Target, a Holliday junction resolvase from Bacillota: MVEFTIHGELPNLNEIIAVSKKHWSSYSRMKKTYTHLVKLHARNLPKIEQADFEITWYCKDRRQDKDNVIAGQKFIFDGLVDAGVLINDGWSQIGDIKHTFEVDKKNPRVEVRIEEVS

Starting design, a 78-residue minibinder: MEEFFISILKSLSDSELEIVSRDVPPASFESNDPEAKEVFSVIDEFMEDEGLDPEGKEKLRSTFIELVRKEKARRERQ

Backbone model:
């Protein structure tokens, strides 16, 4: 079992949609930004063949709907693949994904817990 | 570029931000501290992917230093 934390926030669904409607390169830049950001925080993780995931979202408040918030998981898996922690983000590598939500106004963050499947 | 720096800095723990702030890179985003080195390495890789040469990277160093100071100040006001 391994884990990492991303302080701050990841883009939510509304932000992803808004950026996608702008210039053609805007989403590509967002994806590149957050893929590098996740890779940084996953830097010391071993290679994992298959795992279950528990993602805990510590939100600043309750204003964003949970389904909007969890869209940010896209960047978590993109970053894990880019870092070489996962070979791909398909059914063979990703087992169950559990999302948990808390409020922490002073320290918003995303905690990712990875349990390798044996 | 400024938005990328801001995103990275906001994603750091307080201890990681403190380390980065003390090991502000001289010319090439390098540091002896393993934690700061990782942050600077990711920044350097992103700048290369954006097509910045060493001169372009150098011009952004003062911007990065200012943004570190701003992020520290933001956290102290919370």
């Amino acid at each position: 079992m391994v884990e990492f934390t991303i302080h701050g926030e990841l883009p939510n669904l509304n932000e992803i949609i808004a950026v996608s409607k702008k210039h053609w390169s805007s989403y590509s830049r967002m994806k590149k930004t957050y893929t590098h950001l996740v890779k940084l925080h996953a830097r010391n993780l071993p290679k994992i063949e298959q795992a279950d995931f528990e993602i805990t979202w510590y939100c600043k408040d309750r204003r964003q709907d949970k389904d909007n918030v969890i869209a940010g998981q896209k960047f978590i898996f993109d970053g894990l693949v880019d870092a070489g922690v996962l070979i791909n983000d398909g059914w063979s590598q990703i087992g169950d994904i559990k999302h948990t939500f808390e409020v922490d106004k002073k320290n918003p963050r995303v905690e990712v817990r990875i349990e390798e499947v044996s | 570029m400024e938005e990328f720096f801001i995103s990275i800095l906001k994603s750091l723990s307080d201890s990681e931000l403190e380390i980065v702030s003390r090991d502000v890179p001289p010319a090439s985003f390098e540091s002896n501290d393993p934690e700061a080195k990782e942050v600077f390495s990711v920044i350097d890789e992103f700048m290369e992917d954006e097509g910045l040469d060493p001169e372009g990277k150098e011009k952004l160093r003062s911007t990065f230093i200012e943004l570190v100071r701003k992020e520290k100040a933001r956290r102290e006001r919370q």

The site is mostly helical, running from target R29 to R43, with H7 on a strand and K60 in a loop. Target T33, Y34, L37 and L40 offer nonpolar surface, H36 and H41 can pack or form hydrogen bonds, and R29, K32, K39 and R43 supply positive charge. The binder meets this surface mainly with helices 1 and 3. All structures and binding effects described here are computed, and none is measured.

## Variant 1: V39S and E45R

The predicted grip of the V39S, E45R variant on the target loosens. Both swaps lie in binder helix 3. V39 rests against target L40, which serine hardly reaches. E45 lies against target H36 and forms a salt bridge with K39, whereas arginine sits by target T33 and the positively charged K32. Lost nonpolar contact and charge repulsion may both contribute. The starting design remains the running best.

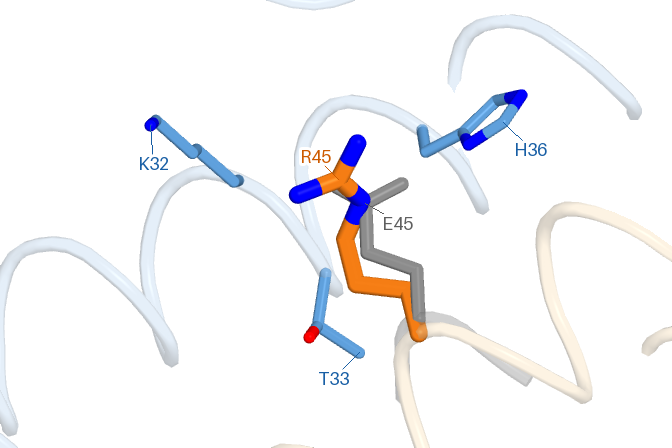
E45R near target K32, T33 and H36, with the old binder laid onto the new pose, the old side chain gray, the new one orange and target residues blue. Each close-up shows one of several predicted models, with close polar atoms joined by dashes; the text follows the consensus of the predictions, so the two can differ.

## Variant 2: E45H and Q78E

The E45H, Q78E variant is predicted to bind the target worse. Binder H45 touches target K32 and hydrogen bonds to H36, but the salt bridge to K39 is gone. At the binder's tail, Q78 only grazes target K106, and glutamate finds no lasting partner. The lost charge at position 45 seems the likelier cause, and neither swap is kept.

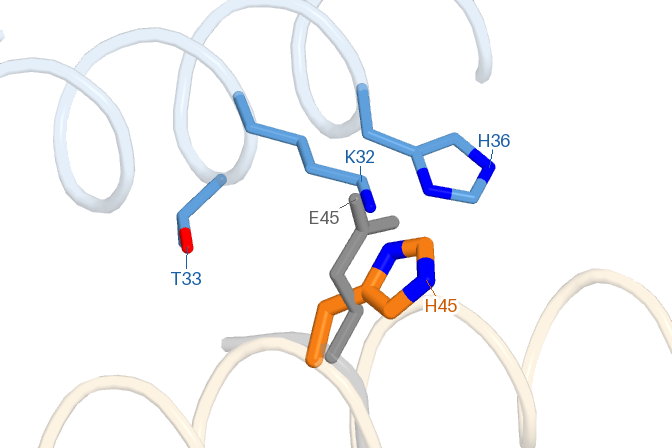
E45H near target K32, T33 and H36, with the old binder laid onto the new pose.

## Variant 3: E38K and F46I

With E38K and F46I, the complex is expected to form less readily. In binder helix 3, E38 lies against target R43. Lysine keeps that contact and adds a hydrogen bond to target N44, but brings two positive charges together. Binder F46 covers target K32 and H36, while the smaller isoleucine meets only H36. Binder I8 also loses target L40. Either swap could be responsible, and both are set aside.

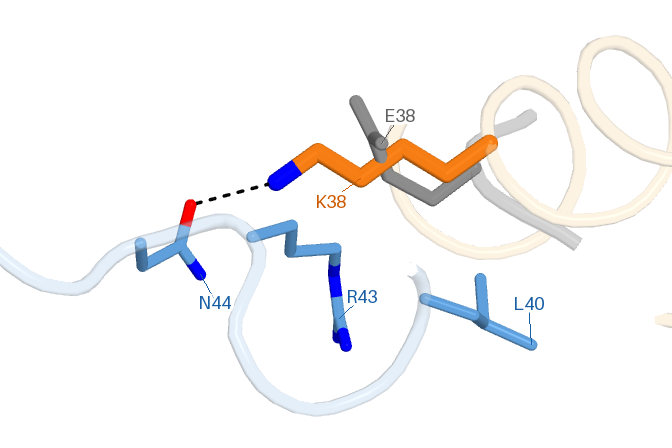
E38K beside target L40, R43 and N44.

## Variant 4: V42I and F46I

Of the running best and the V42I, F46I variant, the better predicted binder is the variant. Binder position 42 still sits against target H36 and L40, now with an extra carbon that may fill the space more fully. I46 has no stable target contact in this model. Meanwhile binder E38 gains contact with target L40, and binder D49 forms a salt bridge with target K32.

Since F46I also appears in variant 3, its partner swap seems to matter, though neither is tested alone. Both swaps are carried forward, and the next comparisons start from this design's contacts.

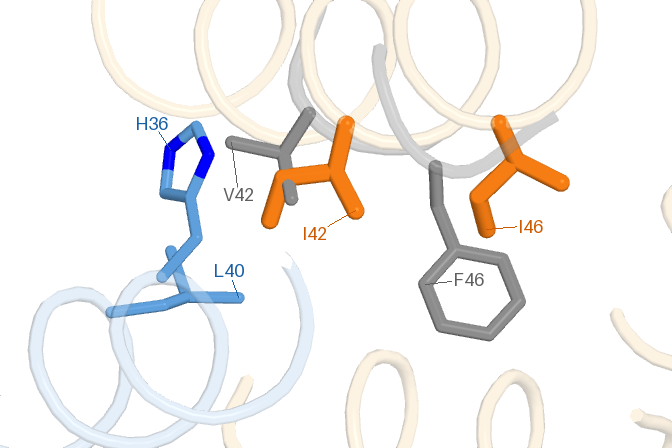
V42I and F46I with target H36 and L40, the old binder laid onto the new pose.

## Variant 5: E3Q and S11I

Once E3Q and S11I are introduced, the design becomes a weaker binder in the prediction. Both lie in binder helix 1. Neutral Q3 gives up the salt bridge to target K60. I11 keeps serine's contact with target H41 and the backbone hydrogen bond to R43, and also reaches L40. However, binder S7 loses its contact with target L37 and its backbone hydrogen bond to H41, suggesting that bulk at position 11 disturbs the neighbouring turn. The running best stands.

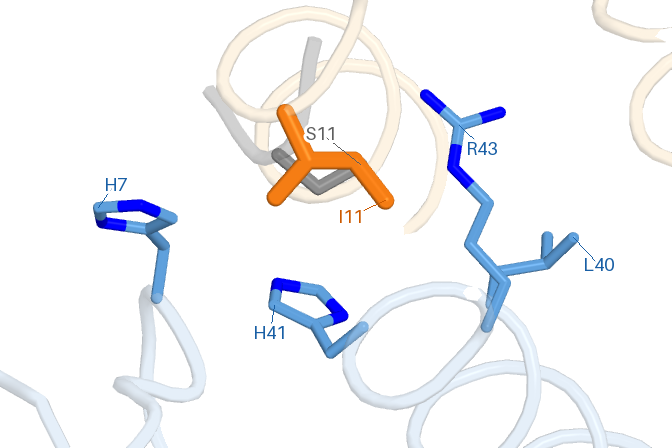
S11I among target H7, L40, H41 and R43.

## Variant 6: S7Y and I8M

The modelled grip of the S7Y, I8M variant loosens greatly. In the running best, S7 of helix 1 nestles against target H7 and L37, hydrogen bonding to the H7 backbone and to H41, while binder I8 touches target L40. The variant cannot be placed reliably on the target, so its contacts are unknown. Tyrosine plausibly overfills the space that serine occupies, though methionine may share the blame. Both swaps are dropped.

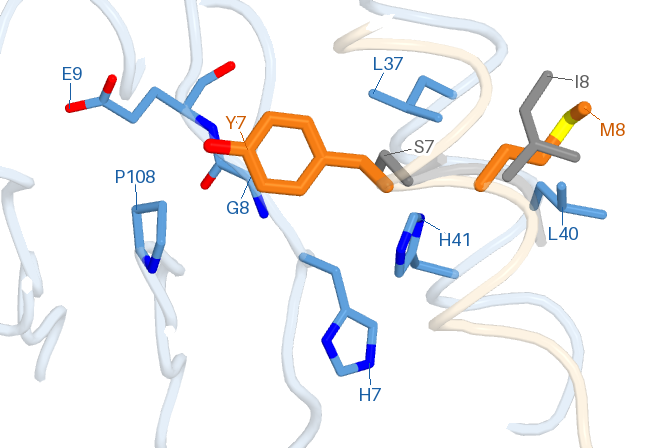
S7Y and I8M laid onto the earlier design's pose, near target residues including H7, L37, L40 and H41.

## Variant 7: I8S and D49G

The I8S, D49G variant is predicted to bind far worse. In binder helix 1, polar S8 only skims target L37, L40 and H41, where isoleucine rests on L40. In a binder loop, D49 contacts target R29 and pairs with K32, but glycine has no charge to offer and merely brushes R29. Binder E3 also loses target K60, and binder E38 loses target H36. The damage appears to spread across the interface, and the running best is unchanged.

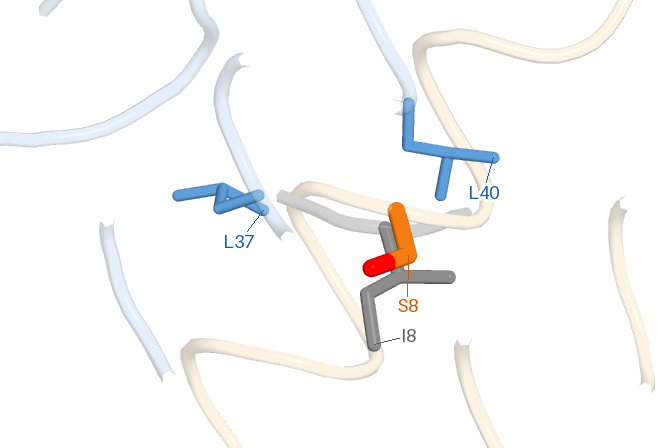
I8S beside target L37 and L40.

## Variant 8: F4Y and K10E

With F4Y and K10E, the complex is expected to form much less readily. In binder helix 1, F4 lies on target T33, Y34 and L37. Tyrosine keeps the first two but leaves L37 for R29 and M30, and the pose shifts. Binder K10 touches target H7 and makes a backbone hydrogen bond to it, whereas E10 scarcely reaches it. Binder S7 loses its bond to the target H7 backbone, and binder E3 its bridge to target K60. Either swap may displace helix 1, and neither is kept.

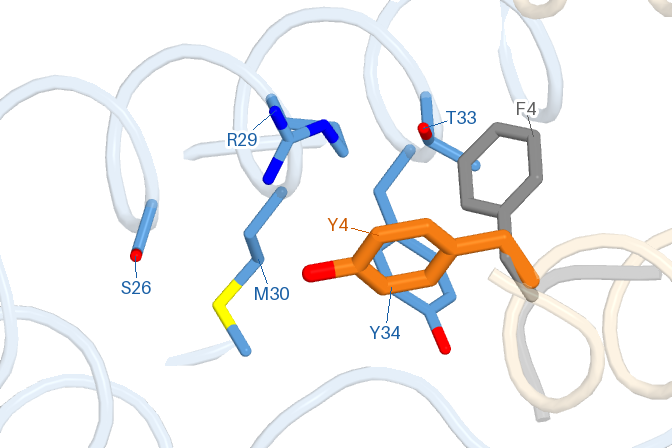
F4Y near target S26, R29, M30, T33 and Y34, with the old binder laid onto the new pose.

## Variant 9: E3V and I42L

Between the running best and the E3V, I42L variant, the prediction favors the running best by far. Binder V3 cannot form the salt bridge to target K60. In helix 3, L42 keeps target H36 but loses L40. Leucine and isoleucine are the same size and branch at different carbons, so shape may matter here, although the swap at position 3 confounds the comparison.

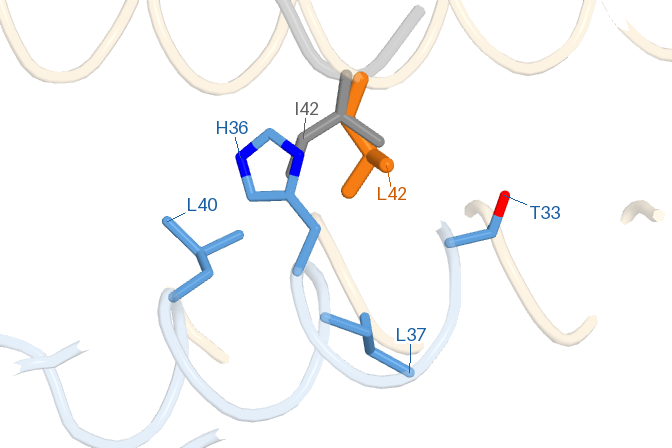
I42L among target T33, H36, L37 and L40.

## Variant 10: K10L and E38R

Once K10L and E38R are introduced, predicted binding weakens. Binder L10 still leans on target H7, without the backbone hydrogen bond. Binder E38 hydrogen bonds to target H36 and touches H36 and L40, and arginine trades all this for a place near the like-charged target R43. As in variant 3, a positive side chain at position 38 seems ill suited to this basic surface. The pair is not retained.

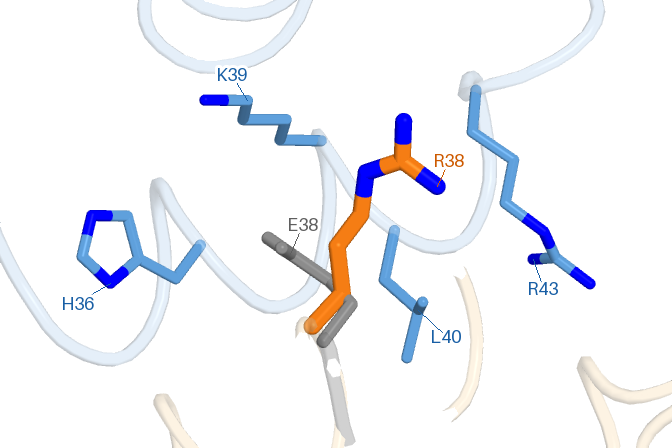
E38R near target H36, K39, L40 and R43.

## Variant 11: K10L and P25T

The computed grip of the K10L, P25T variant tightens. Binder L10 again lies against target H7 without the backbone hydrogen bond, and loop position 25 has no lasting target contact as either proline or threonine. The contacts do not explain the gain. Leucine may suit the histidine ring, or threonine may relax the loop. The result also points toward E38R as the liability in variant 10. Both swaps join the running best.

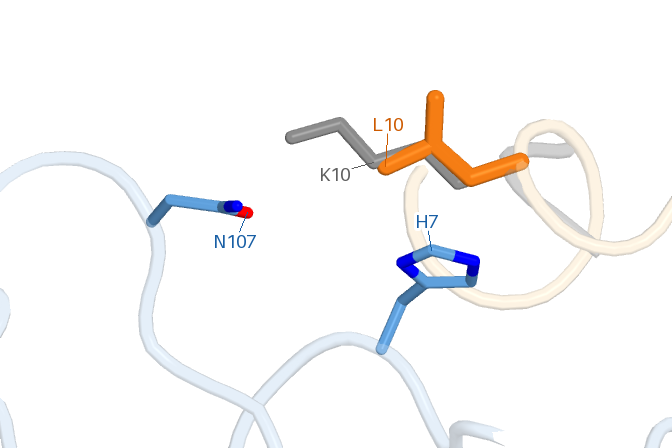
K10L beside target H7 and N107.

## Variant 12: I8A and T63L

The I8A, T63L variant is predicted to bind far worse. Binder I8 rests on target L40, while alanine only grazes L37 and L40, and binder E38 loses L40 as well. Position 63, in binder helix 4, has no stable target contact before or after. Poorer cover of L40 could explain the loss, as could an effect of L63 on the binder's own fold. The running best stays.

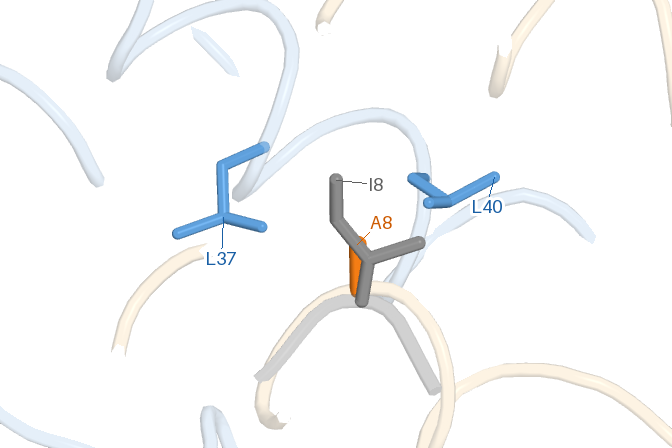
I8A beside target L37 and L40.

## Variant 13: E38D and V39I

With E38D and V39I, the complex is expected to form far less readily. In the running best, E38 touches target H36 and L40, hydrogen bonds to H36 and pairs with K39. Aspartate, one carbon shorter, retains only the touch on H36. Binder I39 meets target L40 as valine does, but binder I42 loses L40, and binder E45 loses a hydrogen bond to H36. Even conservative swaps can apparently upset the fit of helix 3, and these are discarded.

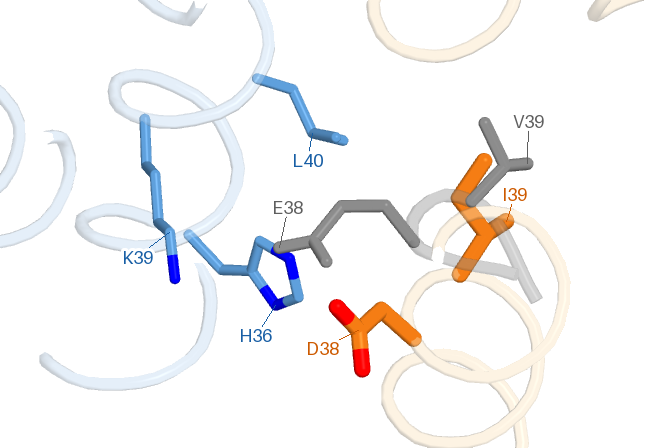
E38D and V39I near target H36, K39 and L40.

## Variant 14: F4I and I8A

Of the running best and the F4I, I8A variant, the better predicted binder is the variant. Binder I4 covers target T33, Y34 and L37 just as phenylalanine does, while A8 gives up firm contact with L40 and only skims L37, L40 and H41. Binder E38 and V39 gain target R43, and binder I42 gains target K39, although other contacts lapse, including the bridge from binder E35 to R43.

I8A also appears in variant 12, with the opposite outcome. Perhaps shrinking positions 4 and 8 together lets helix 1 settle differently, or perhaps T63L causes that earlier loss. F4I and I8A are carried forward together.

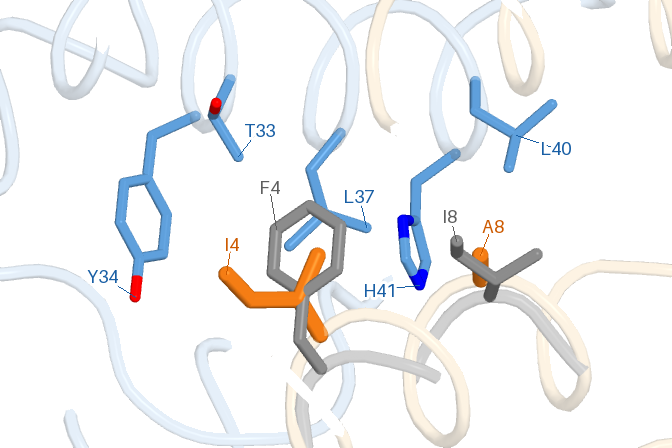
F4I and I8A with target T33, Y34, L37, L40 and H41.

## Variant 15: F29W and T63L

Once F29W and T63L are introduced, the design becomes a weaker binder in the model. Neither binder position, 29 in a loop or 63 in helix 4, holds a target contact before or after. Elsewhere, binder E38 loses target R43 and binder E45 loses its bridge to target K32, while binder D49 gains contacts with target R29 and K32. The effect is presumably indirect, perhaps through larger side chains altering the fold. Neither swap is kept.

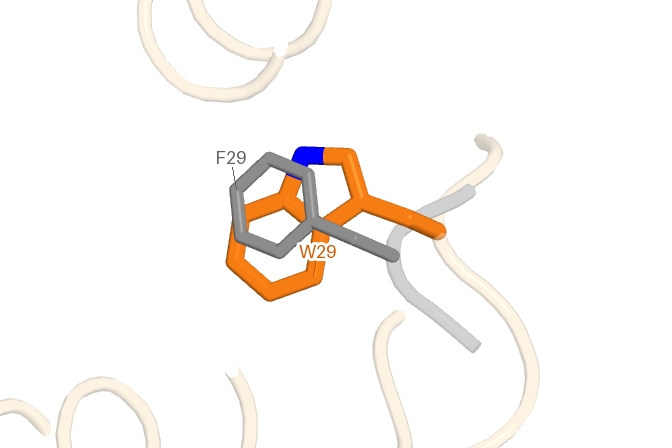
F29W, with no target residue close enough to be drawn.

## Variant 16: E3K and P54S

The predicted grip of the E3K, P54S variant neither tightens nor loosens appreciably. Binder K3 replaces the salt bridge to target K60 with a like charge, and position 54 in helix 4 makes no lasting target contact either way. Binder E45 switches from target K32 to K39, and binder D49 gains a hydrogen bond to target H36. The K60 bridge may be dispensable, or these changes may offset its loss, which cautions against blaming position 3 for variants 5 and 9. The running best is retained.

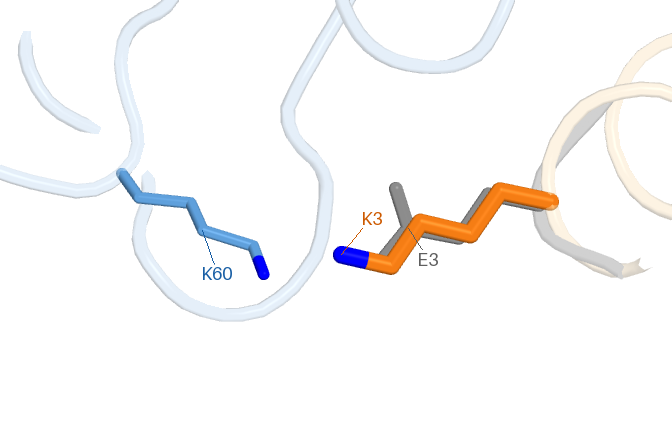
E3K beside target K60.

## What the target wants

The overall best is variant 14: MEEIFISALLSLSDSELEIVSRDVTPASFESNDPEAKEVFSIIDEIMEDEGLDPEGKEKLRSTFIELVRKEKARRERQ

It carries F4I, I8A, K10L, P25T, V42I and F46I. It is predicted to bind far better than the start, and its interface is modelled with confidence.

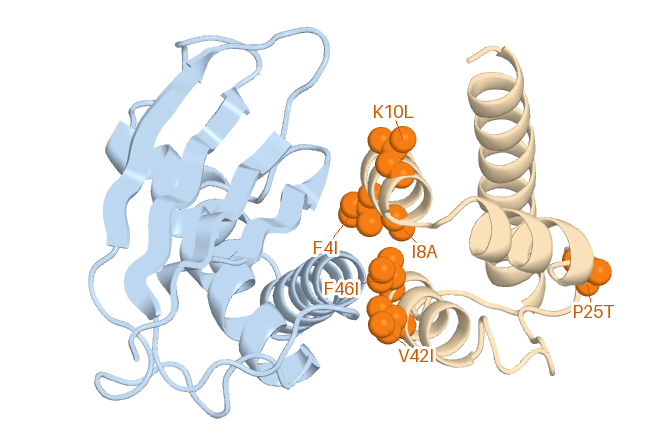
The whole final complex, with the target pale blue, the binder pale orange and side chains that differ from the start as orange spheres.

Because the swaps come in pairs, preferences at single positions are inferences. On binder helix 1, the predictions favor a nonpolar I4 over target T33, Y34 and L37, accompanied by a small A8, with L10 against target H7. Small, polar S7 and S11 fit beside target H41. On helix 3, they favor branched nonpolar side chains: V39, I42 and I43 surround target L40, and I46 meets target H36 and L37 in the final model.

Around this core, the predictions favor acidic residues facing the target's positive charges: binder E16 and E38 by R43, E45 by K32, and D49 by R29. The pairing of binder E3 with target K60 seems less important. They disfavor designs that put bulk at binder position 7 or 11, tyrosine at 4 or leucine at 42, that replace V39 or T63, that shorten E38, or that remove the negative charge at 38, 45 or 49.